Scientist: A leucine on a loop of this ester cyclase from Ktedonobacterales sits amid the aromatic side chains of a nanobody binder. What is reported here, structure and outcome alike, comes from computation rather than measurement.

The target is: MKKSELVRLLYEEVLNKGRLELLDELFAAQFVDHSTPEQPCGPAGVRQYIEELRRGFPDLRVVVEDVITEGEKLVVRTTWQGTHLGLYEGHEPDGRQALRSMIQIFVVRDGRLSEEWNEGEGLLDS

The starting nanobody, numbered sequentially, is: DVQLVESGGGLVHPGGSLRLSCAASGRISDSYLMGWFRQAPGKDREFVAAIFWSDGSAYYADSVQGRFTISRDNDKNSVYLQMNSLKPEDTAVYYCAADDLLRGQSSDEGFSYWGRGTQVTVSS

The predicted pose of the binder on its target:
């Protein structure tokens, strides 16, 4: 799968629309997010993370600002927004609206996302 | 521009019920999130409930889940909060709030529009 199609499916279809059935074709079975060491590897861990995120922020919207590629690296700069309307990371909803910038660095192998690092403040960080 | 007017507050005994209304003046489109917040004396304002104008999906603070119901009436441009099984801890000023989720967000801001509030007192 091309990097541009990986970006479109991950952000537009999975994150913004909740199409979690696509995760198996986007992520390698041994996918690891190095910035979230407690996350189970592979699509199962990504599903768990996105389910928690969308439960906390049902109106989650991610906008892709920049896409940069070099070799097997895929770098995506995004803006994340949502309203805290559900339990998230042990915090009861307080109705705050969050707007955060994030950079995600992926390694793409065999047309799938295989590794990630990310930088940015979490949605509930102050 | 949206203006919000709450009504229906009052004094009620523990275990009683009360229905709050919030009338909006101005256009409420499908991109709006409407909500109720409350503030007790000496406490911070806290989230109570929210409803998406588009499909009526509703969300609640844990402390009111199962006791309170938020609803909307498109024809009357209004939002309601049905409060059942009221407790003394529910005593507060209740505020209606609204936000256009597609209005450009430039920072971590709360809801854009607020009513003046209506007092709810739960006392024996």
């Amino acid at each position: 799968m091309k990097k541009s199609e990986l970006v479109r499916l991950l952000y537009e279809e999975v994150l913004n629309k909740g199409r979690l059935e696509l995760l198996d074709e986007l992520f390698a079975a041994q996918f690891v997010d190095h910035s979230t060491p407690e996350q189970p590897c592979g699509p199962a861990g990504v599903r768990q993370y996105i389910e928690e995120l969308r439960r906390g922020f049902p109106d989650l919207r991610v906008v892709v600002e920049d896409v940069i590629t070099e070799g097997e690296k895929l770098v995506v700069r995004t803006t994340w927004q949502g309203t805290h309307l559900g339990l998230y990371e042990g915090h009861e909803p307080d109705g705050r609206q969050a707007l955060r910038s994030m950079i995600q660095i992926f390694v793409v192998r065999d047309g799938r996302l295989s590794e990630e690092w990310n930088e940015g403040e979490g949605l509930l960080d102050s | 521009d949206v203006q919000l007017v709450e009504s229906g507050g009052g004094l009620v005994h523990p275990g009683g019920s009360l229905r709050l209304s919030c009338a909006a003046s101005g256009r409420i489109s499908d991109s709006y999130l409407m909500g109720w917040f409350r503030q007790a004396p000496g406490k911070d304002r806290e989230f109570v409930a929210a409803i998406f104008w588009s499909d009526g999906s509703a969300y609640y603070a844990d402390s009111v889940q199962g006791r309170f119901t938020i609803s909307r009436d498109n024809d009357k441009n209004s939002v309601y909060l049905q409060m059942n099984s009221l407790k003394p801890e529910d005593t507060a000023v209740y505020y209606c709030a609204a936000d256009d989720l597609l209005r450009g967000q430039s920072s971590d801001e709360g809801f854009s529009y607020w009513g003046r509030g209506t007092q709810v007192t739960v006392s024996s």

Colleague: That leucine is the target's Leu85, surrounded by the binder's Leu33, Phe47, Phe52 and Tyr59. The binder's CDR3 loop meets the target's strands around Gln97 and Arg100.

Scientist: What happens with Phe111 to Arg, in CDR3?

Colleague: The calculation strongly disfavors it. Phe111 only brushes the target's Gly95 and Gln97, yet with arginine the binder cannot be placed reliably. The ring may support CDR3 itself.

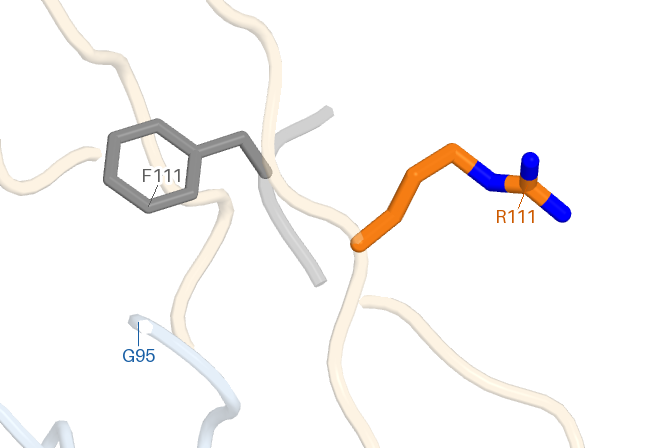
Phe111 to Arg near the target's Gly95, with the old side chain gray, the new one orange and target residues blue. Throughout, dashed lines are the polar contacts of just the one model drawn; a bond that most other predictions lack is treated as absent in the text.

Scientist: And Leu101 to Val, in the same loop?

Colleague: It ranks better and becomes the running best. Leucine grazes the target's Asp59, Gln81, Thr83 and Gln97, whereas valine hydrogen-bonds to Gln81 through its backbone. The shorter side chain perhaps lets the loop settle closer, although the binder's Phe52 loses touch with the target's Pro58.

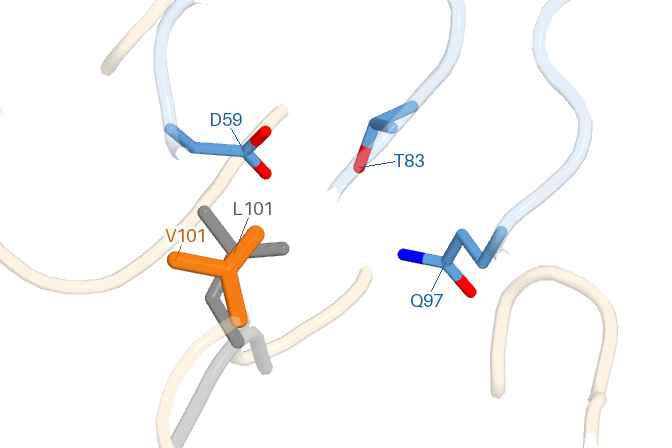
Leu101 to Val, with the target's Asp59, Thr83 and Gln97.

Scientist: What about reversing a CDR3 charge, Asp108 to Arg?

Colleague: The ranking is essentially unchanged, so Asp108 stays. Aspartate forms a salt bridge with the target's Arg100 and a hydrogen bond to the backbone of its Leu99; arginine merely skims Gln97. Those bonds appear dispensable here, perhaps because water competes for them.

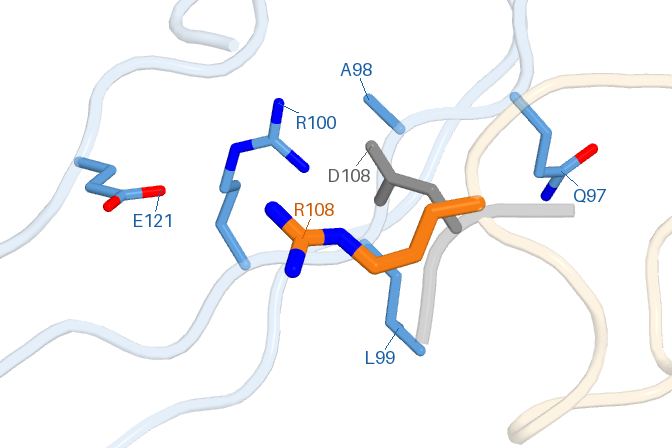
Asp108 to Arg, with the target's Gln97, Ala98, Leu99, Arg100 and Glu121.

Scientist: How does the binder's Asp99 to Lys fare?

Colleague: It is a poorer predicted binder than the running best. Aspartate hydrogen-bonds to the target's Gln97, and lysine reaches both Gln97 and Thr83, so the contacts don't explain the loss. A positive charge may be unwelcome at this point in CDR3.

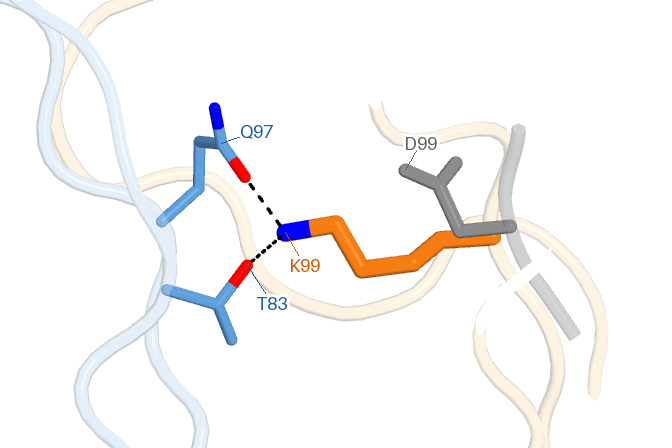
Asp99 to Lys, with the target's Thr83 and Gln97.

Scientist: Suppose Ser107 to Lys is combined with Asp108 to Arg?

Colleague: That design underperforms in silico. Ser107 lightly touches the target's Leu99, while lysine finds no lasting partner, and Arg108 again gives up the aspartate's bonds. Since Arg108 alone makes little difference, the cost probably comes from Lys107 or from the adjacent positive charges together.

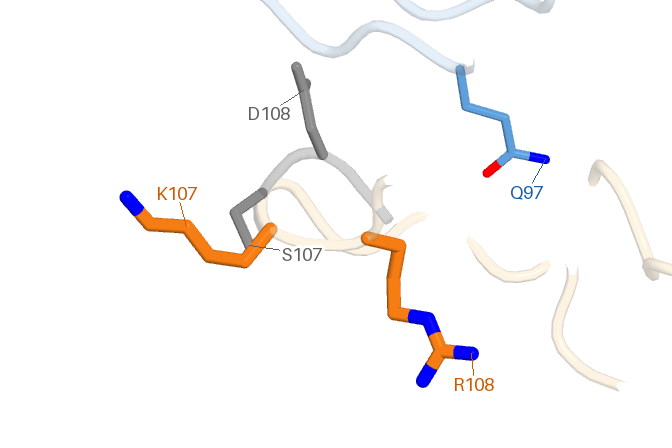
Ser107 to Lys and Asp108 to Arg near the target's Gln97, with the old binder overlaid on the new pose.

Scientist: In CDR2, what does Phe52 to Gly do?

Colleague: It ranks far worse. The phenylalanine ring lies against the target's Asp59 and Leu85, and with glycine no dependable binding arrangement emerges. Removing the side chain presumably uncovers the leucine and loosens CDR2.

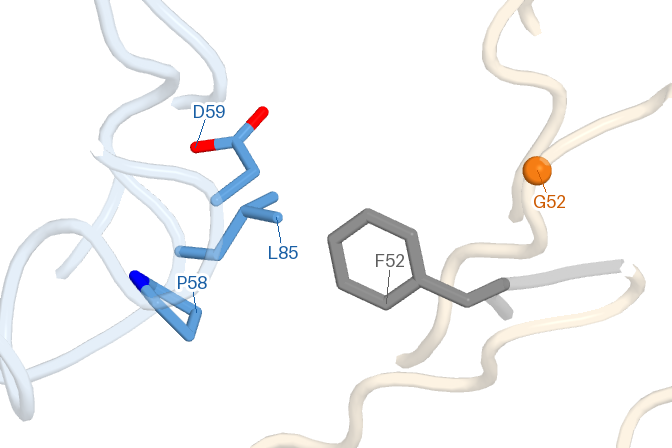
Phe52 to Gly, with the target's Pro58, Asp59 and Leu85.

Scientist: And a larger ring, Phe52 to Trp?

Colleague: That is computed to be highly unfavorable too. Where phenylalanine fits against the target's Asp59 and Leu85, tryptophan leaves the binder's placement uncertain. Taken with glycine, this suggests a space that needs filling but has little room to spare.

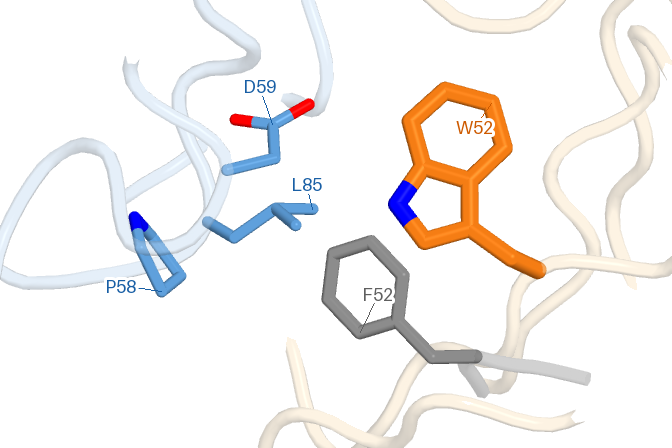
Phe52 to Trp, with the target's Pro58, Asp59 and Leu85.

Scientist: What if CDR3 gains hydroxyls, with Val101 to Ser and Phe111 to Tyr?

Colleague: The pair is disfavored by the calculation. Serine keeps the backbone bond to the target's Gln81, and tyrosine trades the ring's contact with Gln97 for a hydrogen bond to the Gly95 backbone. Meanwhile the binder's Asp99 and Asp108 lose their bonds to the target. The loop seems disturbed, but neither mutation can be singled out.

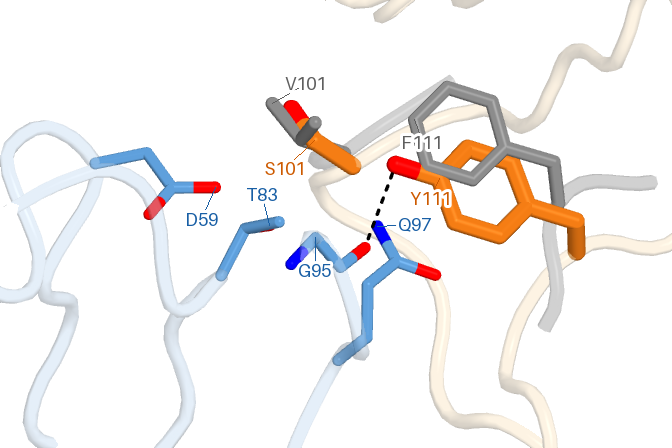
Val101 to Ser and Phe111 to Tyr, with the target's Asp59, Thr83, Gly95 and Gln97.

Scientist: How about Gly104 to Arg, also in CDR3?

Colleague: This design outperforms the running best in silico and replaces it. Glycine has no persistent contact, while arginine reaches the target's Glu65 to form a salt bridge. The binder's Arg103 also gains a backbone hydrogen bond to Gln81. The long, charged side chain plausibly gives the loop another anchor.

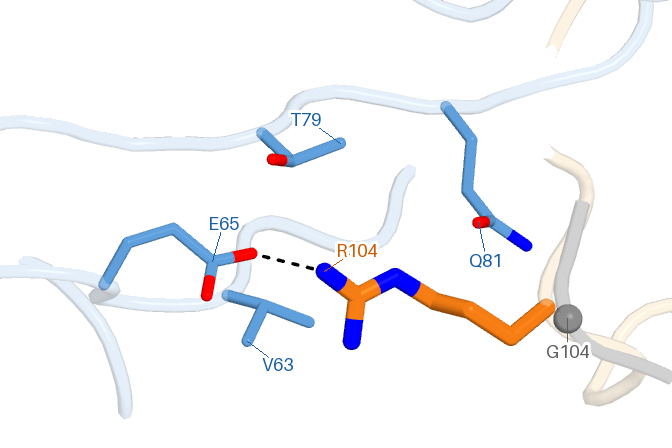
Gly104 to Arg, with the target's Val63, Glu65, Thr79 and Gln81.

Scientist: What comes of the binder's Asp99 to Glu together with Leu102 to Lys?

Colleague: The result is a better predicted binder, and both mutations join Val101 and Arg104 in the running best. Glu99 rests against the target's Gln97 instead of hydrogen-bonding to it. Lys102 sits near the target's Arg61, which leucine only grazed, and those two positive charges should repel.

The gain may lie with the binder's Arg104, which leaves Glu65 to pair with the target's Asp59, bond to Gln81 and lie against Gly82. That apparently outweighs losing the binder's Arg103 bond to Gln81 and its Asp108 bond to Leu99. Neither mutation can be credited alone.

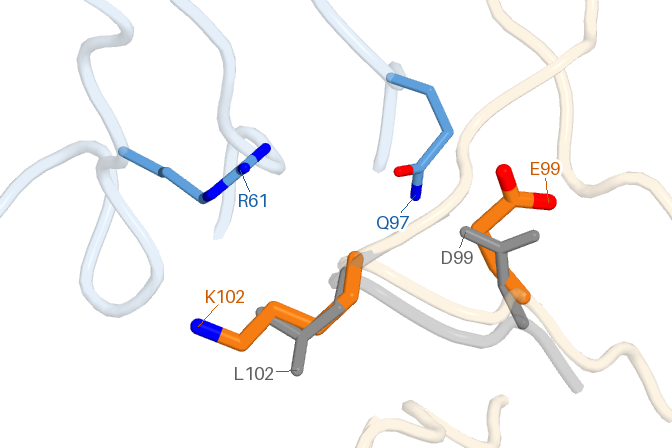
Asp99 to Glu and Leu102 to Lys, with the target's Arg61 and Gln97.

Scientist: And removing a CDR3 charge, Glu109 to Gln?

Colleague: It ranks worse. Glu109 lies against the target's Arg96, bonds backbone to backbone with Gln97 and forms a salt bridge with Arg100. Glutamine keeps only faint contact with Gln97, and the binder's Arg104 loses its bond to Gln81. As the two side chains have similar shapes, the charge probably holds this stretch in place.

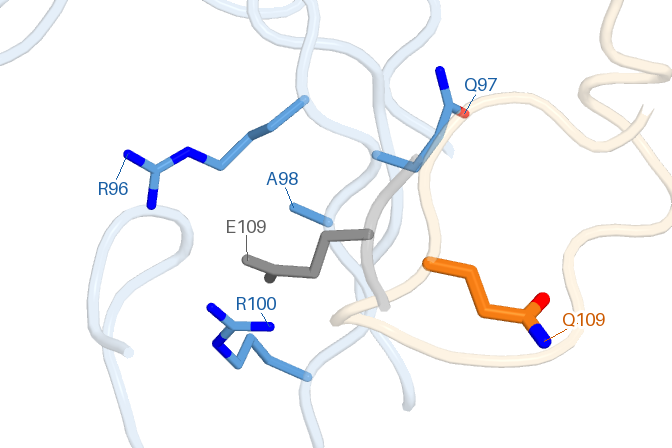
Glu109 to Gln, with the target's Arg96, Gln97, Ala98 and Arg100.

Scientist: Back in CDR2, what about Tyr59 to Asp?

Colleague: It underperforms badly in silico. Tyrosine covers the target's Pro58 and Leu85, and with aspartate the modelled complex becomes unreliable. A short, charged side chain is likely a poor match for that nonpolar surface.

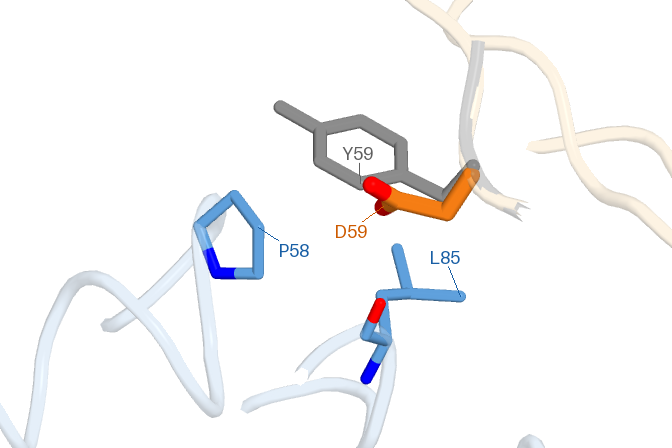
Tyr59 to Asp, with the target's Pro58 and Leu85 and the variant overlaid on the earlier pose.

Scientist: What happens on reverting Arg104 to Gly?

Colleague: The calculation disfavors it heavily. In the running best, arginine pairs with the target's Asp59, hydrogen-bonds to Gln81, Thr83 and Gln97, and lies against Gly82 and Gln97. Glycine offers just a backbone bond to Gln81. The binder repositions, and despite some new CDR3 contacts, its Leu33 leaves the target's Thr83 and its Phe47 leaves Asp94 and Gly95. The wider interface seems to have come to depend on this arginine.

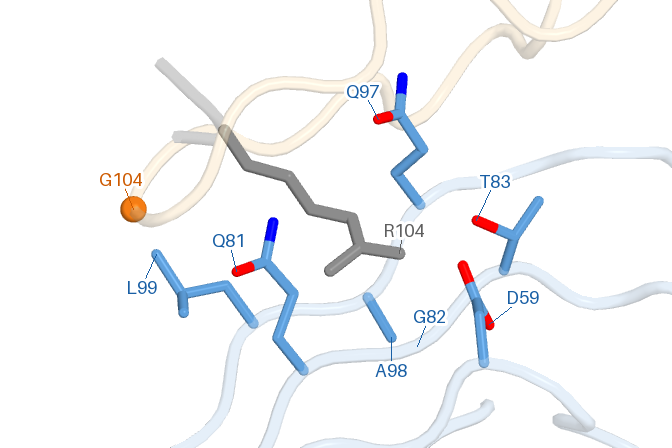
Arg104 to Gly, with the target's Asp59, Gln81, Gly82, Thr83, Gln97, Ala98 and Leu99.

Scientist: How does Phe111 to Asn compare?

Colleague: It is a much poorer predicted binder. Phenylalanine leans on the target's Gln97, whereas asparagine makes no sustained contact. The binder's Glu109 also loses its hold on Arg96 and Gln97, and its Arg104 loses Gln81. With the arginine result, this suggests that the ring braces CDR3.

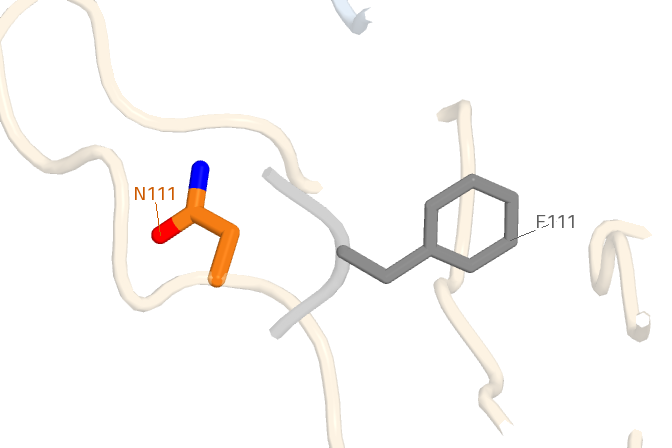
Phe111 to Asn, with the old binder overlaid on the new pose and no target residue near enough to draw.

Scientist: And Arg104 to Leu?

Colleague: That is computed to be unfavorable, though less so than glycine. Leucine settles against the target's Leu99, abandoning arginine's polar network around Asp59 and Gln81. The binder's Val101 and Ser107 gain hydrogen bonds, but its Glu109 loses Arg96 and Arg100, and its Asp62 loses Glu92. Nonpolar bulk seems only a partial substitute.

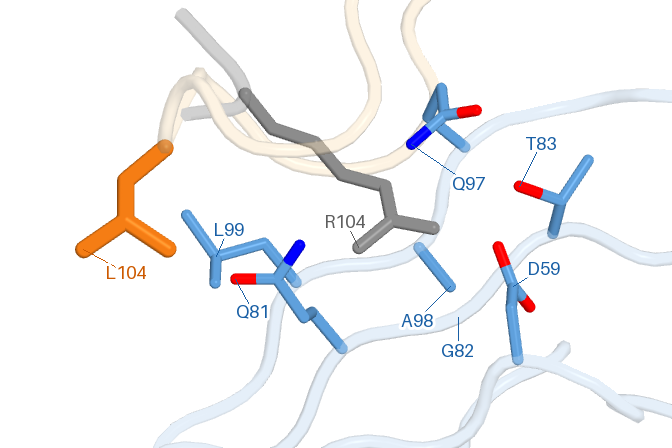
Arg104 to Leu, with the target's Asp59, Gln81, Gly82, Thr83, Gln97, Ala98 and Leu99.

Scientist: What does the binder's Glu99 to Lys do?

Colleague: The design ranks worse. Glutamate rests on the target's Gln97, while lysine again hydrogen-bonds to Thr83 and Gln97. The binder moves, picking up contacts through Phe52, Val101 and Arg103, but its Arg104 loses the target's Asp59, Gln81 and Gly82. Lysine trails both acidic residues here, so its charge may matter more than its added bonds.

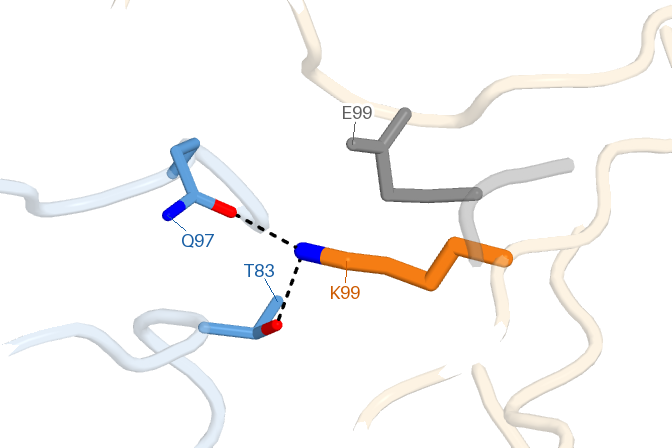
Glu99 to Lys, with the target's Thr83 and Gln97.

Scientist: Which design comes out best overall?

Colleague: The one carrying Asp99 to Glu, Leu101 to Val, Leu102 to Lys and Gly104 to Arg. It ranks far better than the start, and its interface is predicted with confidence.

Its sequence is: DVQLVESGGGLVHPGGSLRLSCAASGRISDSYLMGWFRQAPGKDREFVAAIFWSDGSAYYADSVQGRFTISRDNDKNSVYLQMNSLKPEDTAVYYCAAEDVKRRQSSDEGFSYWGRGTQVTVSS

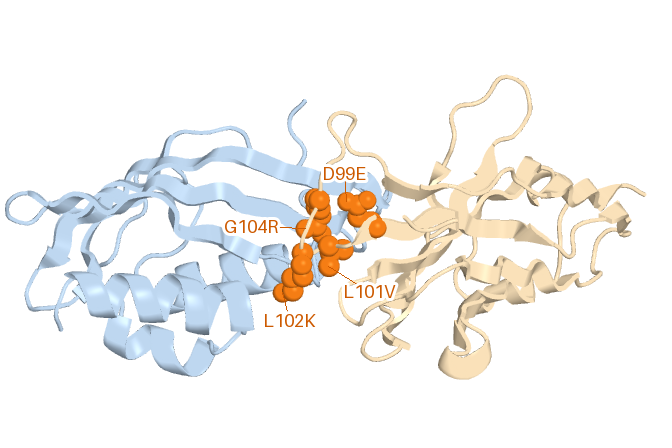
The whole final complex, with the target pale blue, the binder pale orange and side chains that differ from the start as orange spheres.

Scientist: So what does this target want from a binder?

Colleague: The predictions favor aromatic cover over the target's Leu85 and Pro58, from the binder's Phe52 and Tyr59. Leu33, Phe37 and Phe47 extend that surface, though their importance is untested. Along the target's strands, they favor a CDR3 with Arg104 reaching Asp59 and Gln81, Glu109 pairing with Arg100, and Phe111 beside Gln97. A compact valine suits binder position 101 and an acidic residue suits 99, while 108 tolerates a charge reversal on its own.

They argue against shrinking or enlarging Phe52, making Tyr59 acidic, replacing Phe111 with a polar side chain, removing the charge at 104 or 109, and placing lysine at 99 or at 107 beside Arg108. An added hydrogen bond is not enough to improve predicted binding, especially when the rest of CDR3 loses its contacts.